# Design review: an antibody Fv against bacterial acylphosphatase

The starting design is an antibody Fv, with heavy and light variable domains, set against a bacterial acylphosphatase. Every structure and binding effect described here is a computed prediction, with no experimental measurement behind it.

Target sequence: MRSVKLKIYGKVQGVYFRVHTQENARQLSLNGYVKNCPDGTVEALAEGDDKNVEAFIEWCRKGPIEASVLRVDIHESTVKNYSGFAILRD

Starting design: VH: QVQLVQSGAEVKKPGASVKVSCKASGYTSTNSYINWVRQAPGQGLEWMGWIDVDDGETNYAQKVQGRVTMTADTSTSTAYMDLRSLRSDDTAVYYCARILEDPEYGTFIGMAVWGQGTTVTVSS VL: DIVMTQTPLSLSVTPGQPASISCKSSQSLVYFFGRTYLYWYLQKPGQPPQLLIYEASNRFSGVPDRFSGSGSGTDFTLKISRVEAEDVGIYYCMQDLKSPHTFGQGTKVEIK

Numbering is sequential along each chain. Heavy Y33, W50 and F108 and light H101 surround target Y16, while acidic residues in CDR-H2 face target R18 and R89. CDR-H3 lies along the target helix carrying E23, R26 and Q27. In CDR-L1, light Y31, F32 and F33 reach from that helix to target W59 and the loop after it, and light R35 pairs with target E23. CDR-L3 meets target I65 and E66.

Each variant is built on and compared with the template, the best design so far.

## Heavy I99L/E104P

Heavy I99L/E104P makes the modelled interaction much weaker. In the template these CDR-H3 residues only graze target Y16 and R26, respectively. The variant has no reliable placement, so contacts cannot explain the loss, though an altered loop shape is possible.

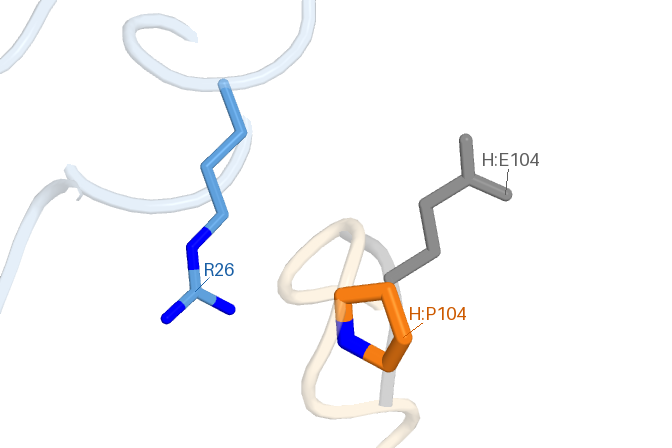
Heavy E104P beside target R26, with the old side chain gray, the new one orange and target residues blue. In every panel, a dashed line is a polar contact in that particular model; the text counts only contacts that most of the models share.

## Heavy T30I and light Y31K

With heavy T30I and light Y31K, the modelled interaction again weakens sharply. Heavy T30 has no consistent contact, whereas light Y31 hydrogen-bonds to the target G63 backbone and rests on P64 and I65. Losing that ring is a plausible cause, but the variant's position is too uncertain to confirm it.

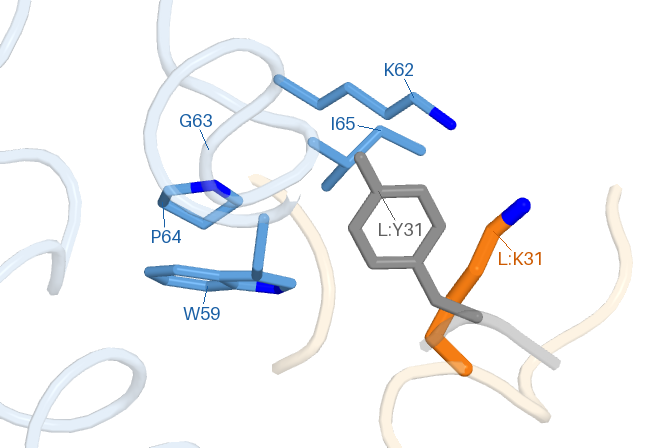
Light Y31K with target W59, K62, G63, P64 and I65.

## Heavy W50D/T107L/F108Y

Heavy W50D/T107L/F108Y gives a much stronger modelled interaction. In CDR-H2, heavy D50 gives up tryptophan's contact with target G14 but keeps the packing and hydrogen bond to Y16. Heavy N59 shifts from target G14 to Y16, and heavy D55 gains a salt bridge to target R89.

In CDR-H3, heavy L107 trades threonine's hydrogen bond to target E23 for packing across E23 and Q27. Heavy Y108 leaves target Y16, stays on V19, and hydrogen-bonds to Q22 and, through its backbone, to E23. Tyrosine probably suits this partly polar helix face by offering both a ring and a hydroxyl. No mutation can be credited alone, and all three enter the template.

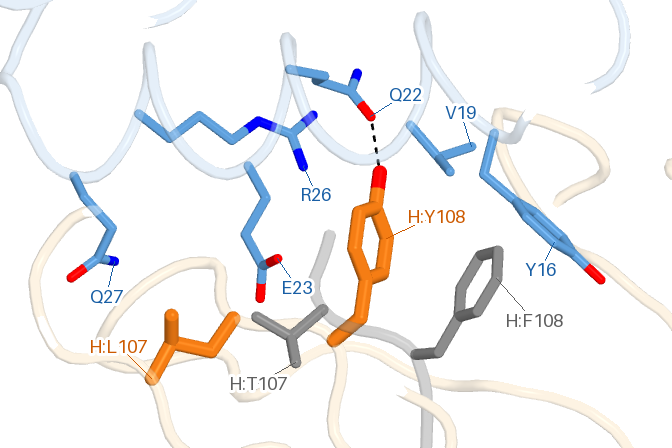
Heavy F108Y and T107L with target Y16, V19, Q22, E23, R26 and Q27.

## Heavy D50W/I99L

The modelled interaction becomes much weaker with heavy D50W/I99L. No dependable pose remains to show what replaces the hydrogen bond from heavy D50 to target Y16. The starting design accommodates tryptophan here, and both variants with heavy I99L lose their placement, so I99 may support CDR-H3 despite lacking a stable target contact.

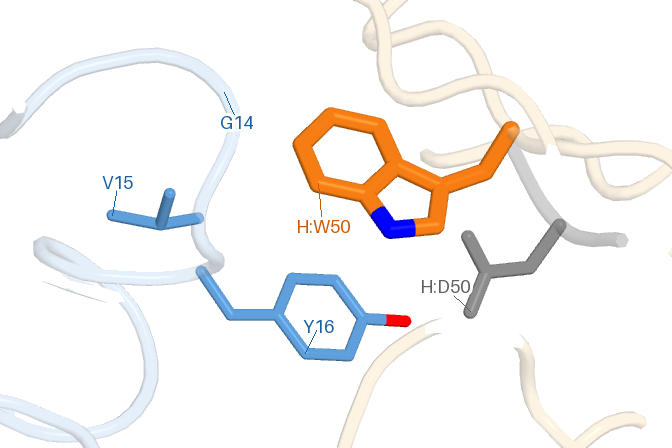
Heavy D50W with target G14, V15 and Y16.

## Heavy L107F and light F33Y

Pairing heavy L107F with light F33Y leaves the modelled interaction far weaker. Heavy F107 only brushes target E23 and Q27, where leucine sits snugly. Light Y33 keeps target W59 but loses N24 and L28. Both larger side chains make less contact, suggesting a poorer fit.

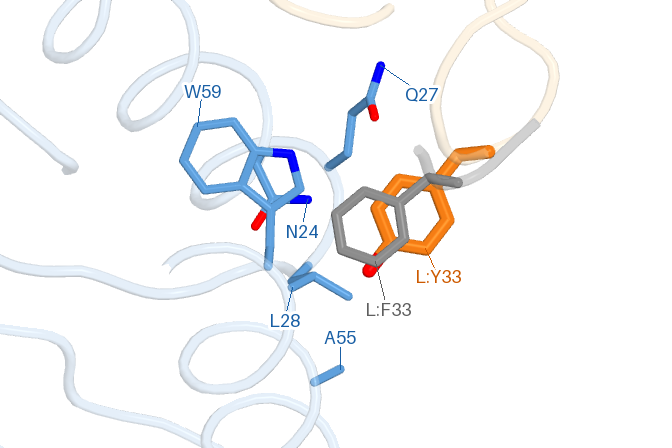
Light F33Y with target N24, Q27, L28, A55 and W59.

## Heavy N31I and light F32W

Heavy N31I with light F32W greatly weakens the modelled interaction. Heavy position 31 has no lasting contact before or after. Light W32 retains target W59 and K62 but loses E58, perhaps because the larger ring sits differently on the helix. Heavy D55 also loses its salt bridge to target R89, and heavy N59 its hydrogen bond to target Y16.

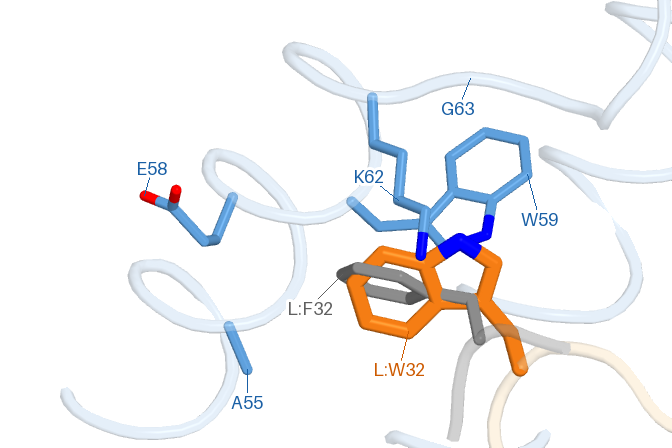
Light F32W with target A55, E58, W59, K62 and G63.

## Heavy N31D/Y108S

Under heavy N31D/Y108S, the modelled interaction gets weaker. Heavy D31, like the asparagine, makes no regular contact. Heavy S108 loses the packing on target V19 and the hydrogen bonds to Q22 and E23, hardly reaching E23 at all. A hydroxyl without the ring's length and surface appears insufficient.

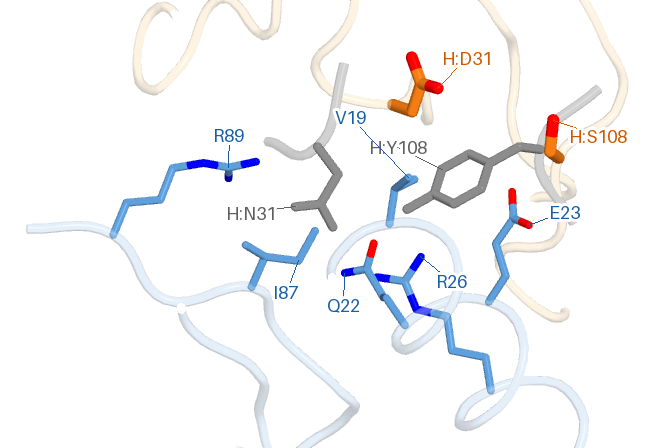
Heavy Y108S and N31D with target V19, Q22, E23, R26, I87 and R89.

## Heavy Y105R and light S99L

Heavy Y105R and light S99L together strengthen the modelled interaction. Heavy position 105 keeps its backbone hydrogen bond to target Q27, which needs no particular side chain. In CDR-L3, light L99 keeps serine's backbone bond to target E66 and adds packing on Y16 and E66. That added nonpolar surface is the likelier source of the gain, though it is not tested alone. Both mutations join the template.

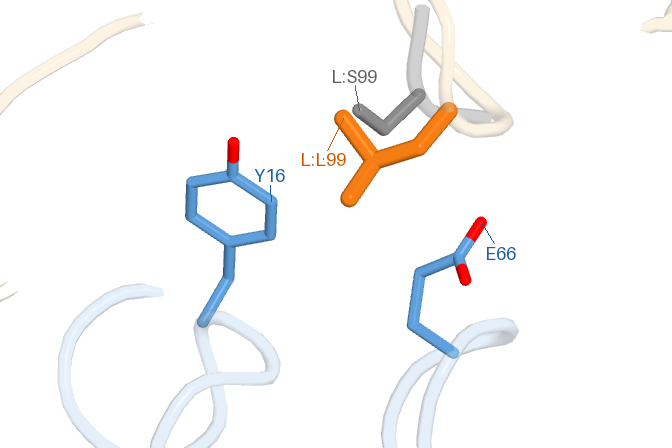
Light S99L with target Y16 and E66.

## Heavy D55N/L107V and light F33Y

A much weaker modelled interaction follows heavy D55N/L107V with light F33Y. Neutral heavy N55 cannot form aspartate's salt bridges to target R18 and R89, and heavy D52 loses R89 too. The shorter heavy V107 keeps target E23 but not Q27. Light Y33 gains a hydrogen bond to target E23 and contact with W59 while leaving L28. Lost charge pairing and packing probably outweigh these additions.

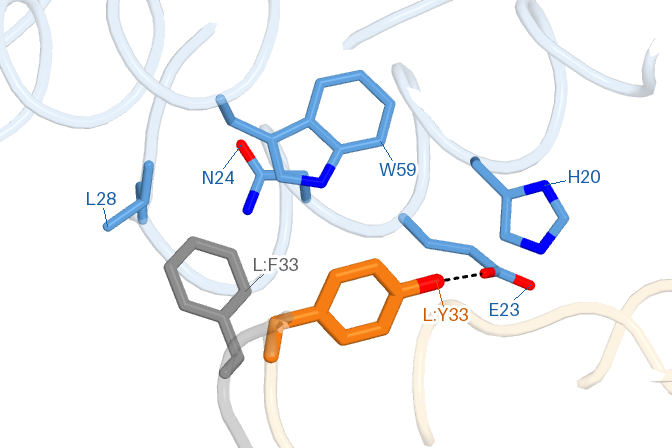
Light F33Y with target H20, E23, N24, L28 and W59.

## Heavy S32P and light L38F

The modelled interaction grows stronger with heavy S32P and light L38F. In CDR-H1, heavy P32 rests against target V19 and R89, where serine has no steady contact, and heavy T30 gains a hydrogen bond to target R26. Proline may hold the loop in a useful shape. Light position 38 makes no stable contact either way, so its share is unknown. Both mutations are carried into the template.

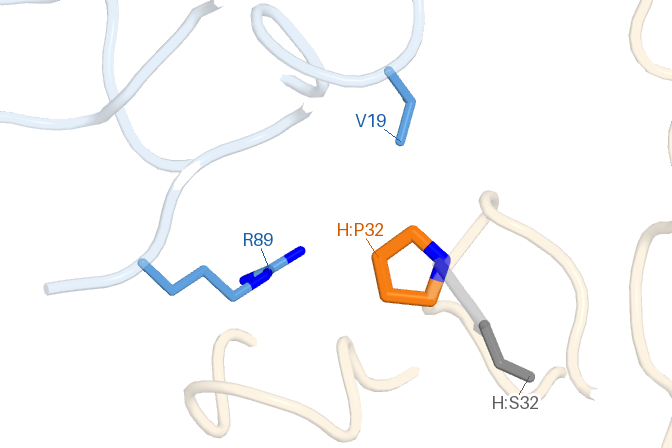
Heavy S32P with target V19 and R89.

## Heavy T30I/D50F and light Y31W

Combining heavy T30I/D50F with light Y31W makes the modelled interaction far weaker. Heavy I30 cannot keep threonine's hydrogen bonds to target Q22 and R26, and its backbone bonds to R89 instead. Heavy F50 lies on target G14 and Y16 without aspartate's hydrogen bond. Light W31 keeps target G63 and I65 but loses W59, K62 and P64. New hydrogen bonds elsewhere on the heavy chain apparently do not compensate.

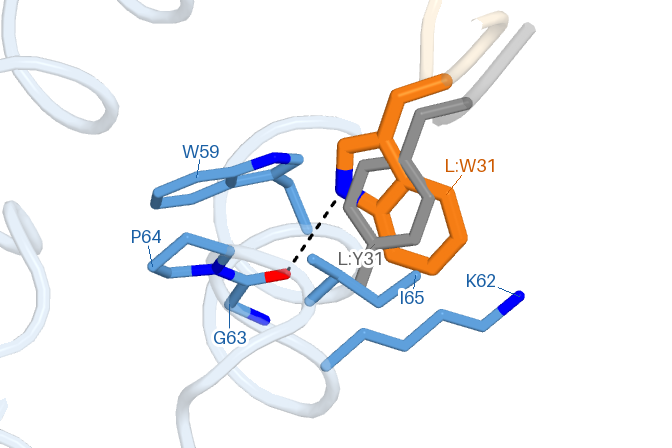
Light Y31W with target W59, K62, G63, P64 and I65.

## Heavy Y33L/D54L

Heavy Y33L/D54L weakens the modelled interaction. Heavy L33 reaches target Y16 but not V19, whereas tyrosine spans both. Heavy L54 still lies against target R89 but has no charge to pair with it. Either loss could account for the result.

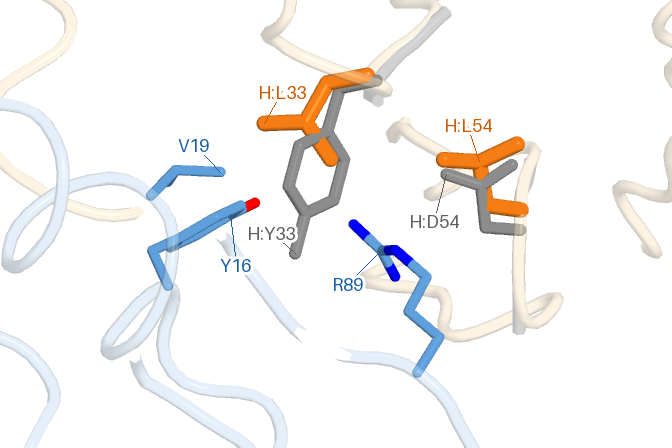
Heavy Y33L and D54L with target Y16, V19 and R89.

## Heavy D50V and light F33K

With heavy D50V and light F33K, the modelled interaction is much weaker. Heavy V50 touches target Y16 but cannot hydrogen-bond to it. Light F33 nestles among target N24, L28, A55 and W59, while lysine merely skims L28 and A55. A charged, flexible side chain is probably a poor match for this largely nonpolar patch.

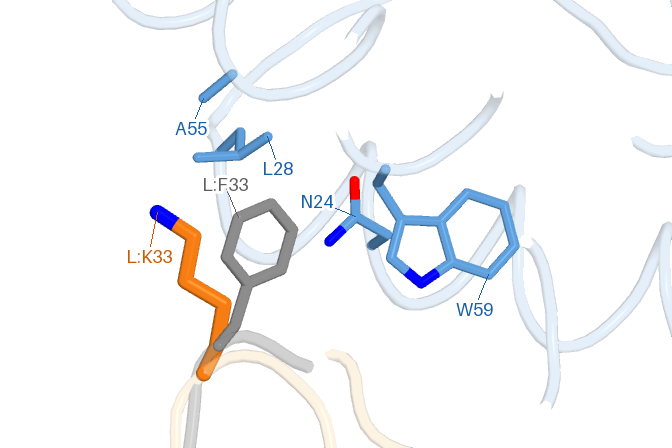
Light F33K with target N24, L28, A55 and W59.

## Heavy Y33W and light R35K

Heavy Y33W plus light R35K yields a weaker modelled interaction. Heavy W33 still covers target Y16 and V19, and light K35 keeps the salt bridge to target E23, so the direct contacts do not explain it. Heavy N59 loses packing on target Y16 and light F33 on target L28, hinting at a shifted fit.

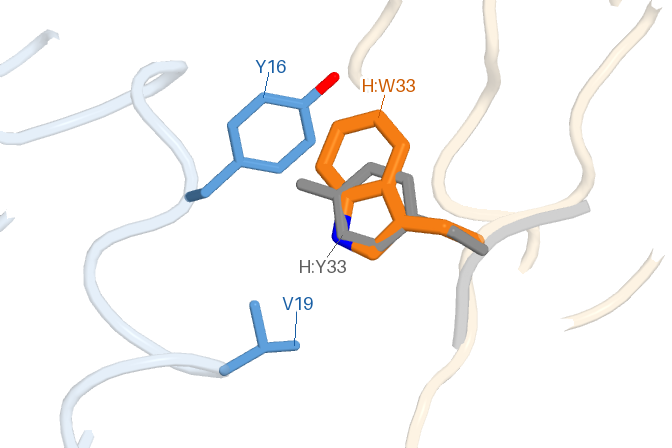
Heavy Y33W with target Y16 and V19.

## Heavy T30S and light R35L

The modelled interaction weakens with heavy T30S and light R35L. Heavy S30 keeps the hydrogen bond to target Q22 but loses R26, which threonine's methyl group may help it engage. Light L35 lies against target E23 and Q27 in place of arginine's salt bridge, probably leaving that acid less well compensated.

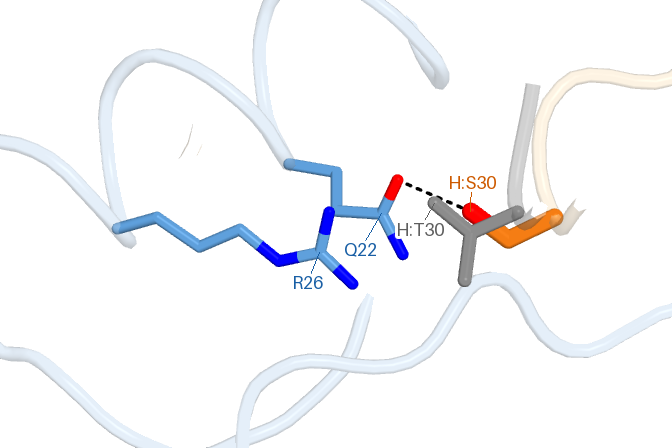
Heavy T30S with target Q22 and R26.

## Heavy L107N/Y108L and light F32V

Introducing heavy L107N/Y108L and light F32V makes the modelled interaction weaker. Heavy N107 loses target Q27. Heavy L108 holds target E23 but loses V19 and Q22, and light V32 no longer reaches target E58. Light E55 also comes close to target E23, a likely source of repulsion on top of the reduced packing.

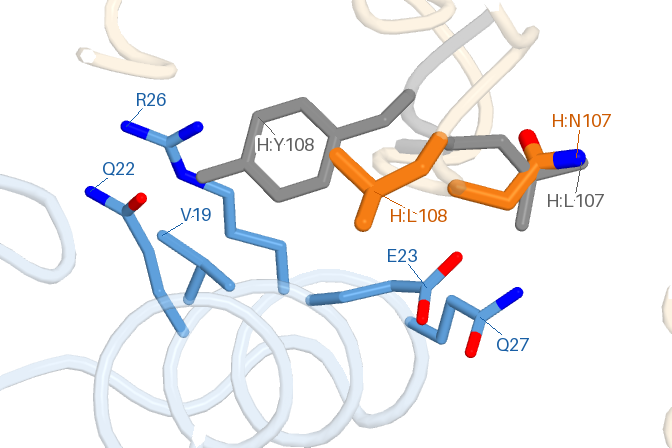
Heavy Y108L and L107N with target V19, Q22, E23, R26 and Q27.

## Heavy D55F and light L99P

Heavy D55F with light L99P leaves a far weaker modelled interaction. Heavy F55 forfeits the salt bridges to target R18 and R89, and heavy D52 again loses R89. Light P99 still contacts target Y16 and E66, but the backbone hydrogen bond to E66 is gone, consistent with proline's lack of an amide hydrogen.

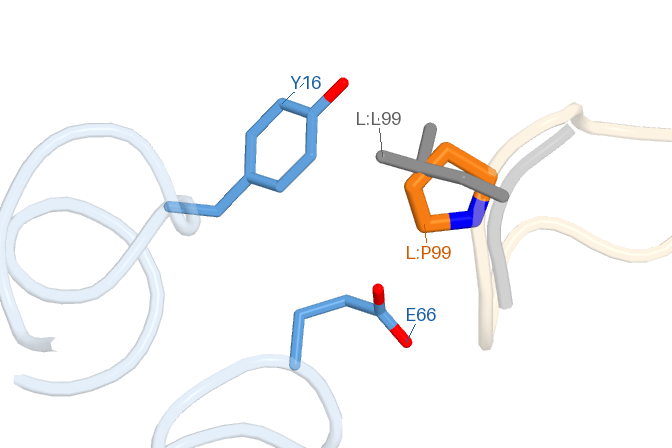
Light L99P with target Y16 and E66.

## Heavy D54L and light F33I

For heavy D54L and light F33I, the modelled interaction is weaker. Heavy L54 once more keeps its packing on target R89 without the salt bridge. Light I33 loses target L28 and A55 and only grazes N24, Q27 and W59. Hydrophobicity alone seems not to replace the flat ring.

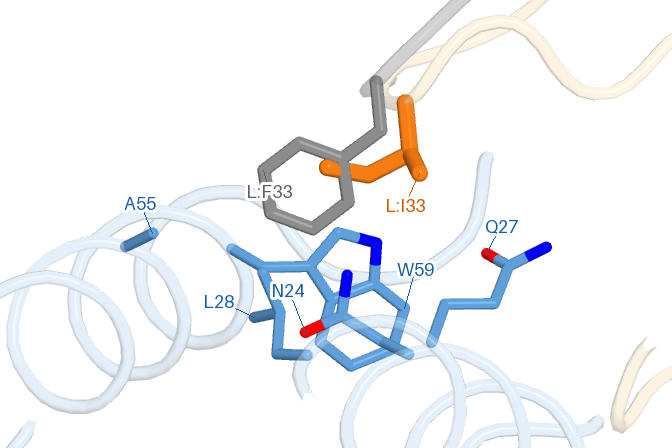
Light F33I with target N24, Q27, L28, A55 and W59.

## The resulting design

The best design carries heavy S32P/W50D/Y105R/T107L/F108Y and light L38F/S99L. Its modelled interaction is much stronger than the starting design's, and its interface is predicted with confidence.

Final design: VH: QVQLVQSGAEVKKPGASVKVSCKASGYTSTNPYINWVRQAPGQGLEWMGDIDVDDGETNYAQKVQGRVTMTADTSTSTAYMDLRSLRSDDTAVYYCARILEDPERGLYIGMAVWGQGTTVTVSS VL: DIVMTQTPLSLSVTPGQPASISCKSSQSLVYFFGRTYFYWYLQKPGQPPQLLIYEASNRFSGVPDRFSGSGSGTDFTLKISRVEAEDVGIYYCMQDLKLPHTFGQGTKVEIK

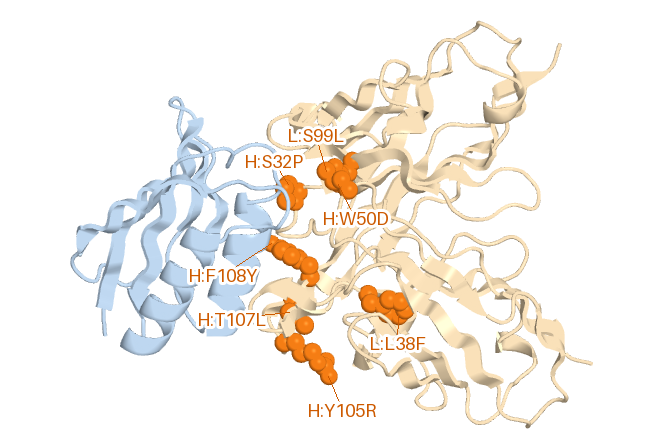
The whole final complex, with the target pale blue, the binder pale orange and side chains that differ from the start as orange spheres.

## What this target wants from a binder

Because mutations are always tested in combination, these preferences are inferences. The predictions favor acids at heavy 52, 54, 55 and 57 facing target R18 and R89. Around target Y16, they favor a small hydrogen-bonding aspartate at heavy 50, tyrosine at heavy 33, and leucine at light 99 with its backbone bond to target E66 intact.

Along the target helix from V19 to Q27, the favored set is heavy T30 and Y108 for hydrogen bonds, heavy P32 and L107 for packing, and light R35 opposite target E23. Around target W59, the predictions favor tyrosine at light 31 and phenylalanine at light 32 and 33.

The predictions argue against removing CDR-H2 charges, putting a nonpolar side chain at heavy 50, shrinking heavy Y108, or placing proline at light 99. Extra bulk is no shortcut, since every variant introducing tryptophan is predicted to bind more weakly. Even seemingly conservative mutations, such as heavy I99L and light F33Y, appear only in variants with much weaker modelled interactions.